# Tuning a minibinder against a LigD-like protein

The target is a DNA polymerase ligase (LigD)-like protein from Pseudokineococcus, possibly just one domain of it.

Target sequence: MRPSFVLHDHRRPTHHLDLRLEEDGVLRSWALPRGLPGRAGDRRLAVAVPDHDLDHLAYEDDDKSVADTGWWEEHSRDERRLVLTLHGRGAPRRYALVRTSRDWLLLLTTQQP

Starting binder sequence: MEEFDNMTKEELYKEAKELKKKYLKHEKAYKKAEEYLKEIINLSKEDAKLVLAIVLILIYYYQ

Nothing here has been tested in the lab: every structure and every effect on binding is a computed prediction.

## 1. E35Y, Y36W and L56F

This variant makes three aromatic substitutions: E35Y, Y36W and L56F. In the starting binder's second helix, E35 grazes the target's R102, while Y36 rests against target L45 and R102 and hydrogen-bonds to D103. In the third helix, L56 sits against target P13.

The predicted verdict is strongly destabilizing for binding. No reliable bound pose emerges. The added bulk may crowd the interface, but the three effects cannot be separated.

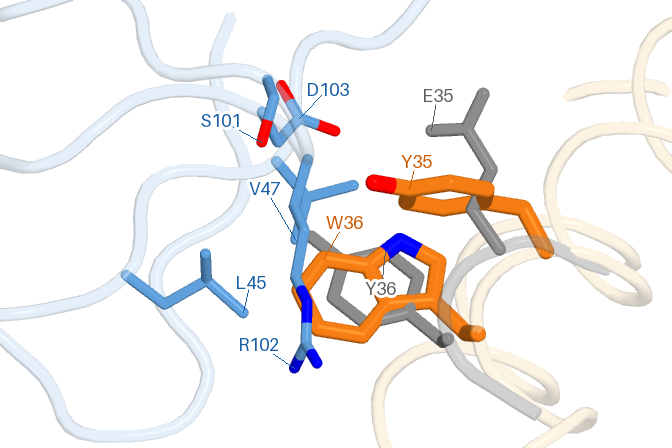
Y36W and E35Y near target L45, R102 and D103, with old side chains in gray, new ones in orange and target residues in blue. Only one of the repeated predictions is pictured each time, with dashes for its possible hydrogen bonds; some don't hold up in repeat predictions, and the text doesn't count them.

## 2. L50E

L50, in the binder's third helix, lies against target P33, R34 and L45.

Predicted binding by the L50E variant surpasses that of the starting design, making it the running best. The glutamate keeps contact with R34 and L45. A negative charge probably suits the neighboring arginine, although no salt bridge appears.

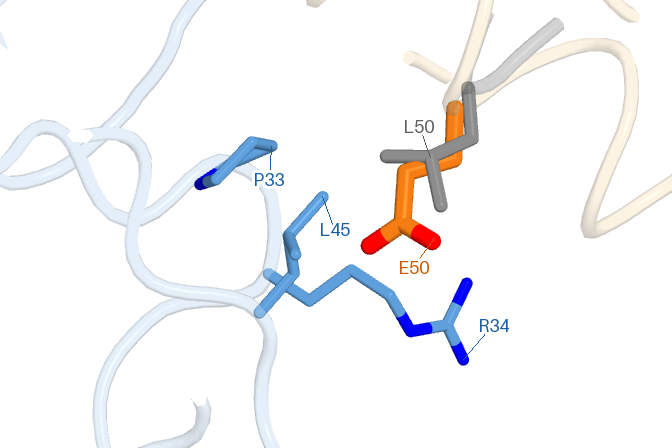
L50E beside target P33, R34 and L45.

## 3. I57G

Further along that helix, I57 nestles among target P13, H16 and A31.

If I57G is made, the binder is expected to bind far worse. Its placement on the target becomes uncertain. Glycine likely leaves a hydrophobic gap, and it may loosen the helix too.

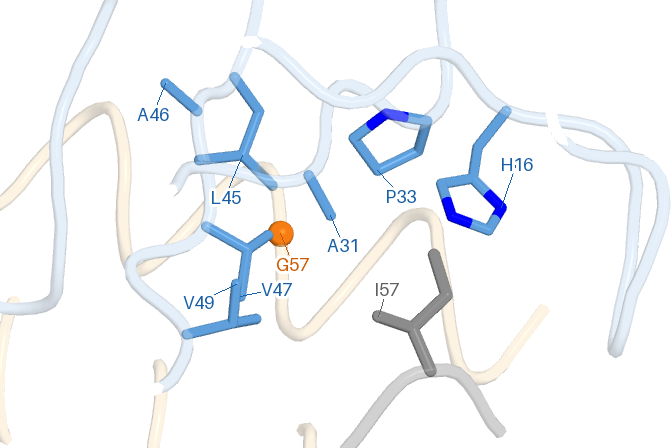
I57G, laid onto the earlier design's pose, near target H16, A31 and P33.

## 4. E50W

The binder's new E50 touches target R34 and L45, and E50W swaps it for a large ring system.

This greatly weakens predicted affinity. Tryptophan contacts P33 and R34 but not L45. Elsewhere, binder E35 gains a salt bridge to target R102, among other new contacts, but binder E3 and K32 lose hydrogen bonds and Y36 leaves target L45. A site that accepts leucine and glutamate may be too tight for tryptophan.

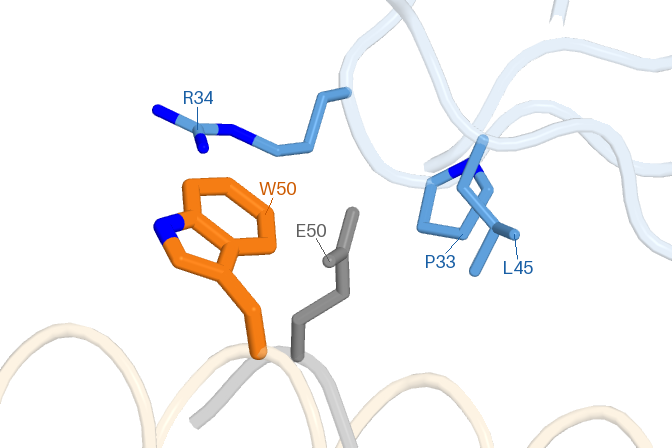
E50W next to target P33, R34 and L45.

## 5. E46N

E46, early in the binder's third helix, only brushes target R34.

Against the running best, E46N is predicted to make a much poorer binder, with no dependable pose. So light a contact does not explain this, though losing a negative charge near R34 could contribute.

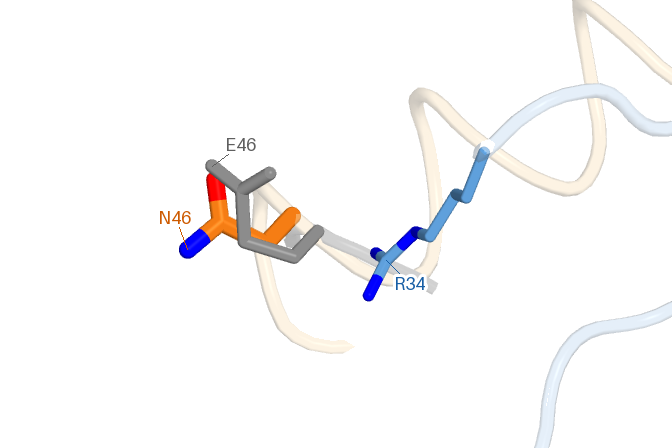
E46N near target R34.

## 6. Y36V

In the running best, binder Y36 leans on target L45 and D103 and hydrogen-bonds to the latter.

Once Y36V is in the sequence, predicted affinity is far lower, and the complex cannot be modelled with confidence. Valine is hydrophobic, but it probably lacks the reach, and it has no hydroxyl to offer D103.

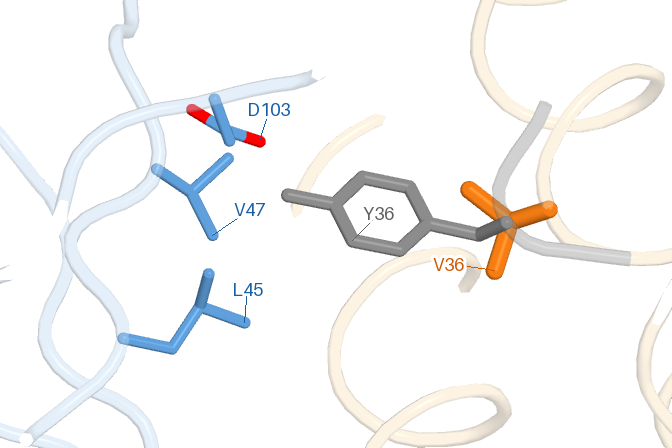
Y36V with target L45, V47 and D103.

## 7. Y36S

Y36S puts a small polar residue in place of the same tyrosine, with its contacts to target L45 and D103.

The computed verdict is heavily destabilizing for binding, again without a trustworthy pose. A hydroxyl alone is apparently not enough. Together with valine, this suggests that the ring both covers L45 and carries the hydroxyl out to D103.

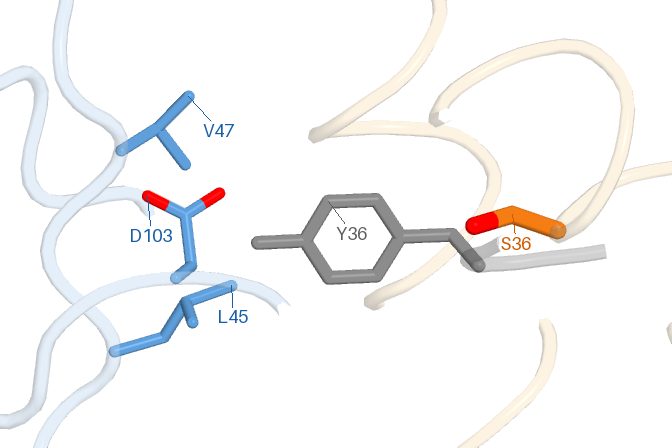
Y36S with target L45, V47 and D103.

## 8. E39D

E39, in the binder's second helix, lies against target R102 and forms a salt bridge with it.

The E39D variant outdoes the running best in predicted binding and takes its place. Aspartate keeps the salt bridge while giving up the packing. The shorter, less flexible side chain may pay less to hold that charge pair in place.

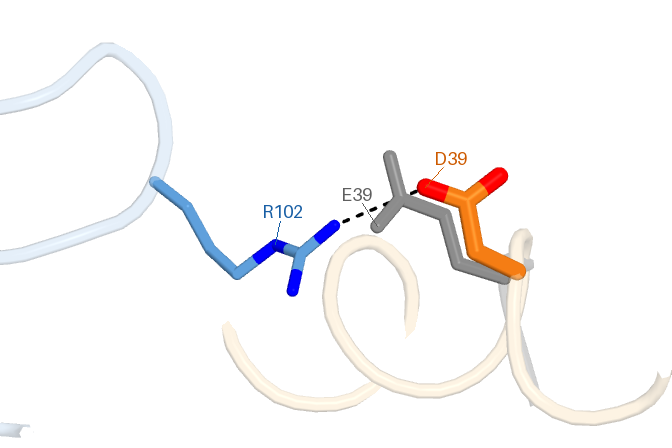
E39D facing target R102.

## 9. E35D

A helical turn away, binder E35 also rests against target R102.

With E35D, the binder should bind about equally well, by prediction, so the substitution is not kept. The packing gives way to a backbone hydrogen bond with R102. The charge is unchanged, and the trade seems to be an even one.

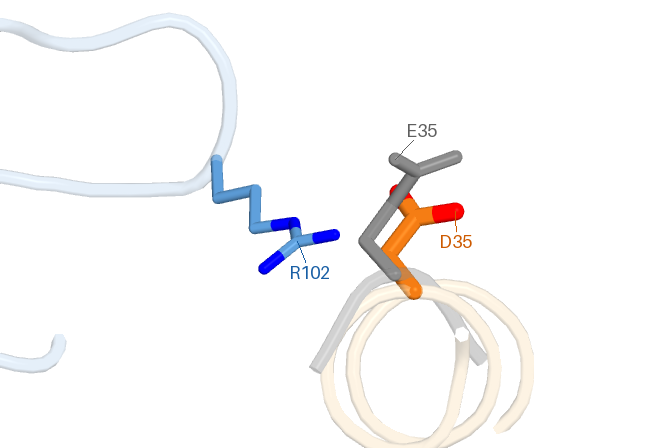
E35D beside target R102.

## 10. Y61D

Near the end of the binder's third helix, Y61 hydrogen-bonds to target H10, D18 and R20 and touches V49 and H52.

Y61D sharply reduces predicted affinity. The aspartate finds no lasting partner and the pose shifts: binder K25 reaches target P50 and D51, while Y36 stops packing against target L45 and D103. A carboxylate may be unwelcome near the target's acidic D18 and hydrophobic V49.

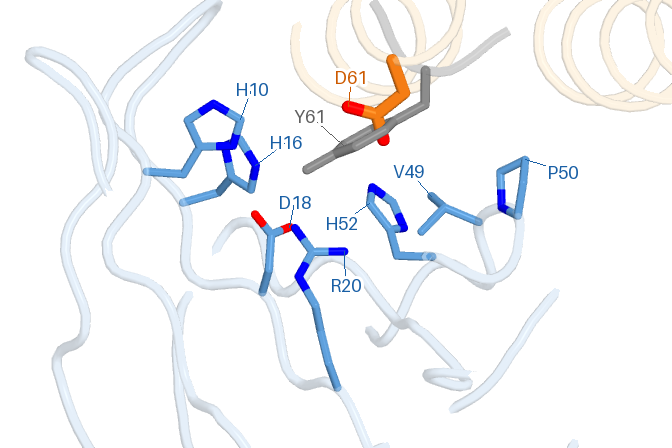
Y61D among target H10, D18, R20, V49 and H52.

## 11. I54V

I54, in the middle of the binder's third helix, contacts target L45 and V47, both in a strand.

I54V is predicted to give a better binder and becomes the running best. Valine, one carbon smaller, retains only the V47 contact. A lost contact does not itself explain a gain, but the trim may let the helix settle more comfortably against the strand.

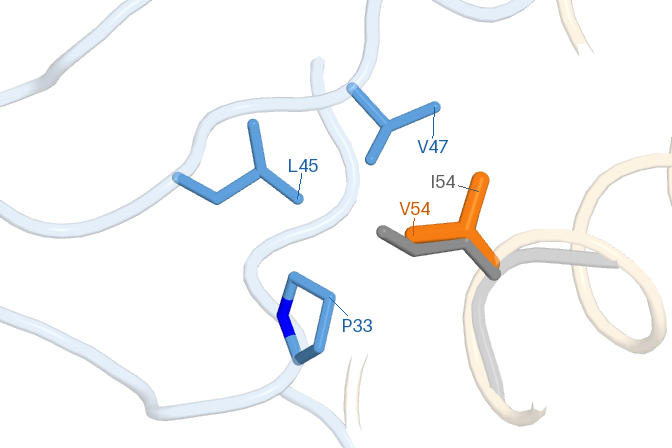
I54V near target P33, L45 and V47.

## 12. I41K

I41, in the binder's second helix, makes no consistent contact with the target.

With I41K in place, computed affinity is essentially unchanged, and the running best stands. Lysine stays clear of the target too, which probably explains why the new charge is tolerated.

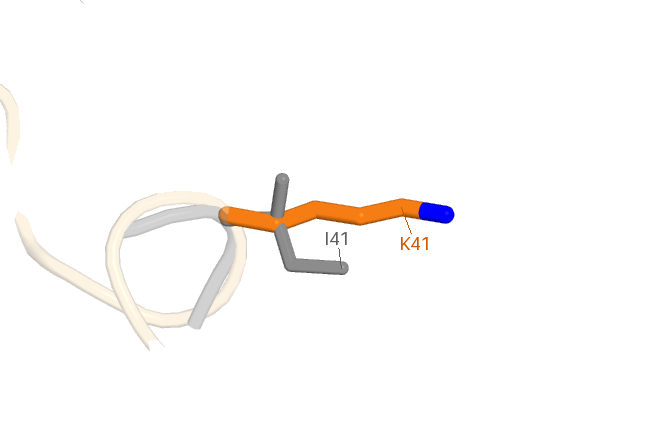
I41K, with no target residue close enough to draw.

## 13. L56K

Binder L56 sits against P13 in a target loop, and L56K puts a positive charge there.

The substitution is predicted to be strongly destabilizing for binding. Lysine still touches P13, and binder L58 picks up target V47. However, binder M1 leaves target R34, binder E3 loses its hydrogen bond to target T14, and binder Y36 stops packing against target D103. Lysine may be a poor cover for the nonpolar proline, with effects that spread across the interface.

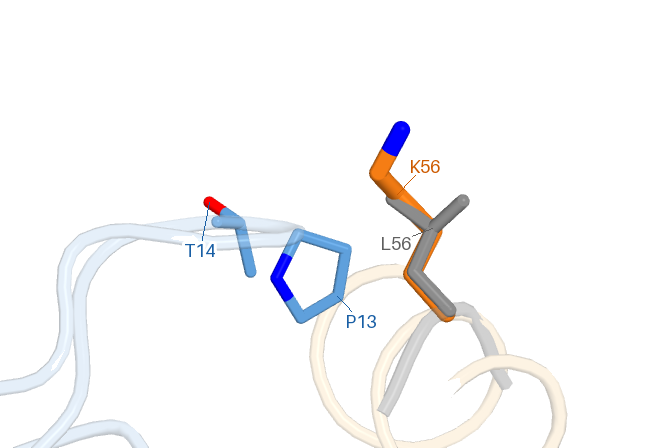
L56K beside target P13 and T14.

## 14. Y61A

Y61A removes the binder ring that hydrogen-bonds to target H10, D18 and R20 and touches V49 and H52.

Predicted binding resembles that of the running best, which stays as it is. Alanine retains only the V49 contact, so the tyrosine's hydrogen bonds appear to add little on balance. That suggests Y61D suffered from what aspartate brought, more than from what was removed.

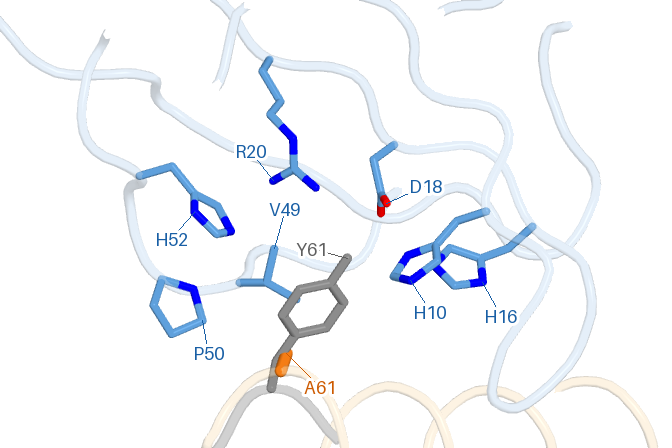
Y61A among target H10, D18, R20, V49 and H52.

## 15. L43N

L43 lies in the loop between the binder's second and third helices, with no regular target contact.

If L43N is made, binding is expected to be much worse, and no convincing pose is found. Interface contacts cannot account for this. The leucine may help hold the two binding helices together.

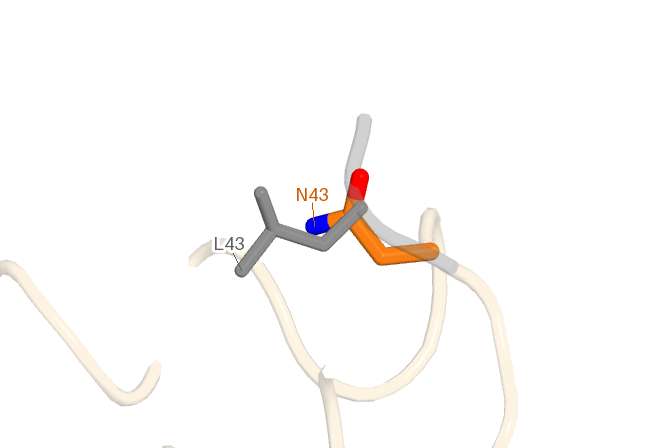
L43N, with no target residue within drawing range.

## 16. K21D

K21 belongs to the binder's first helix and does not engage the target.

K21D leaves predicted affinity about where it was and is not carried forward. Aspartate makes no stable contact either, so the charge reversal is probably too remote to matter.

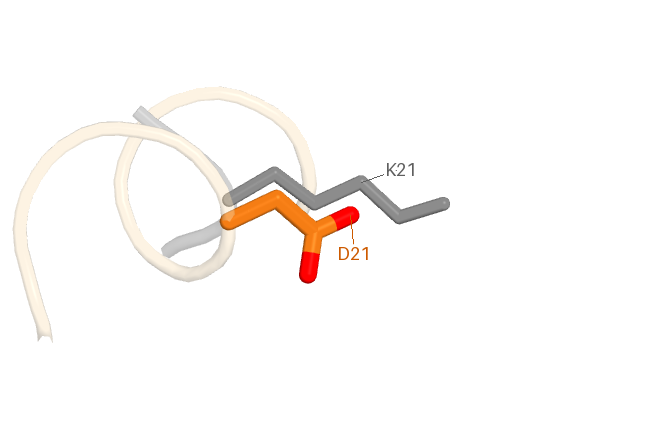
K21D, with no target residue near enough to show.

## 17. K32R, L43D and Y61A

This variant combines K32R, L43D and Y61A. Binder K32, in the second helix, hydrogen-bonds to the backbone of target A48 and both packs against and salt-bridges with D103. Binder L43 is off the interface, while Y61 has its network around target H10, D18, R20, V49 and H52.

Against the running best, the trio is predicted to make a far poorer binder. Arginine keeps both polar links but not the packing, D43 has no steady target partner, and A61 touches V49. Binder E50 and Y60 also lose contact with target P33 and H10, respectively. Given L43N, the loop substitution is a plausible cause, but neither it nor K32R is tested alone.

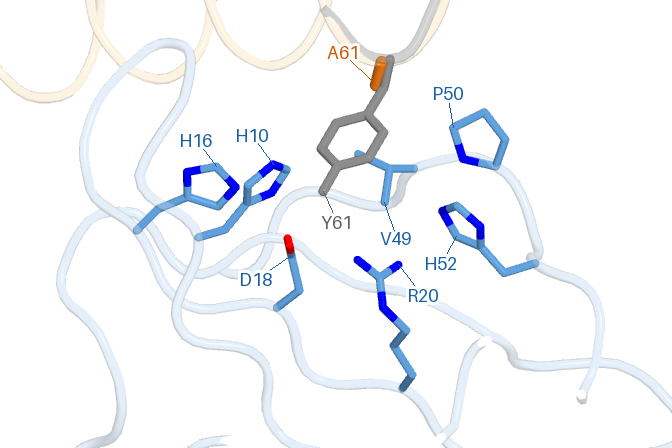
Y61A in this variant, near target H10, D18, R20, V49 and H52.

## 18. E15K

E15, in the binder's first helix, has no lasting contact with the target.

After E15K, affinity is predicted to be much the same, so the running best holds. Lysine also finds no target partner. As with K21D, charge on this part of the helix seems to matter little.

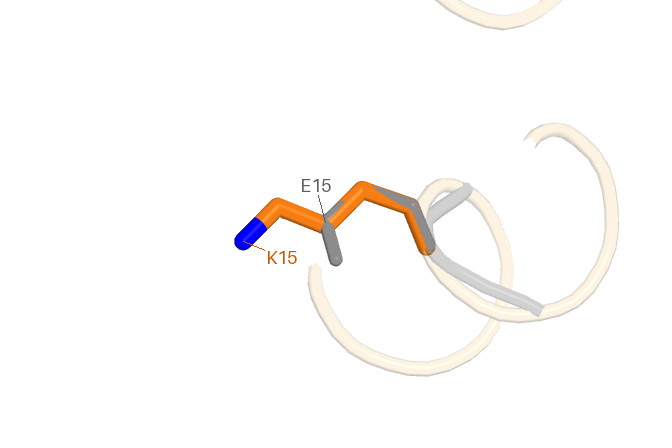
E15K, with no target residue close enough to include.

## 19. A16G, I41K and Y61A

This variant joins A16G in the binder's first helix with I41K and Y61A. Neither A16 nor I41 holds a target contact, whereas Y61 hydrogen-bonds to target H10, D18 and R20 and touches V49 and H52.

The predicted verdict is stabilizing for binding, and all three are carried forward. G16 and K41 stay off the interface, A61 touches target V49, and binder Y60 no longer packs against target H10. These contacts do not explain the gain. I41K and Y61A were each neutral alone, but A16G is never isolated, so the credit belongs to the combination.

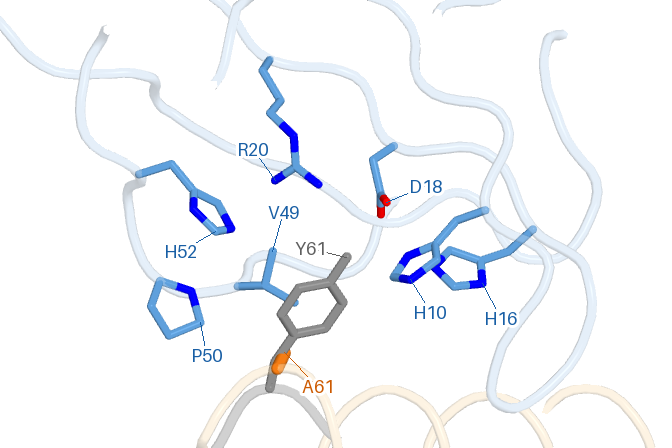
Y61A in this combination, near target H10, D18, R20, V49 and H52.

## What this target wants

The best design overall carries A16G, E39D, I41K, L50E, I54V and Y61A. It is predicted to bind far better than the starting design, with a confidently modelled interface.

Final binder sequence: MEEFDNMTKEELYKEGKELKKKYLKHEKAYKKAEEYLKDIKNLSKEDAKEVLAVVLILIYAYQ

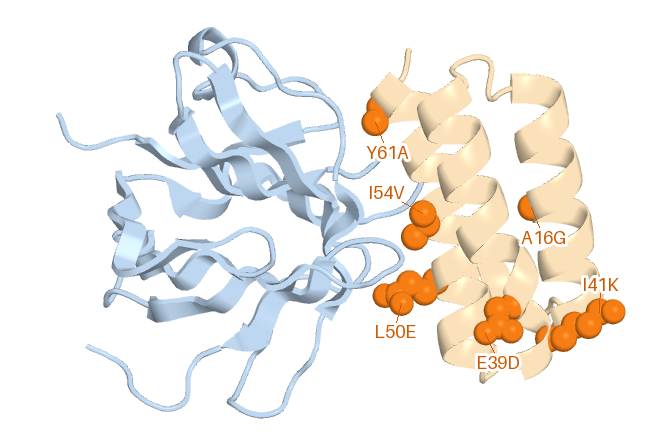
The final complex, with the target in pale blue, the binder in pale orange and side chains that differ from the start as orange spheres.

The predictions favor a third helix with modestly sized hydrophobic side chains: I57 against target P13, H16, A31 and P33, L56 on target P13, and V54 on target V47. Alanine is enough at binder position 61, beside target V49. The flanking Y60 and Y62 cover target P13 and P50, though neither was varied.

On the second helix, they favor tyrosine at position 36, spanning target L45 and D103. Binder K32 also links to target D103 and the A48 backbone. Acidic side chains suit the target's arginines, with aspartate preferred at binder position 39, near R102, and glutamate at 50, near R34. Glutamate is also worth keeping at 46, while either acid serves at 35.

The predictions argue against shrinking binder Y36 or I57, putting tryptophan at 50, or placing lysine at 56 or aspartate at 61. They also discourage a polar replacement for L43, even though it lies off the interface. Binder positions 15, 21 and 41 each accept a change of charge with little predicted effect.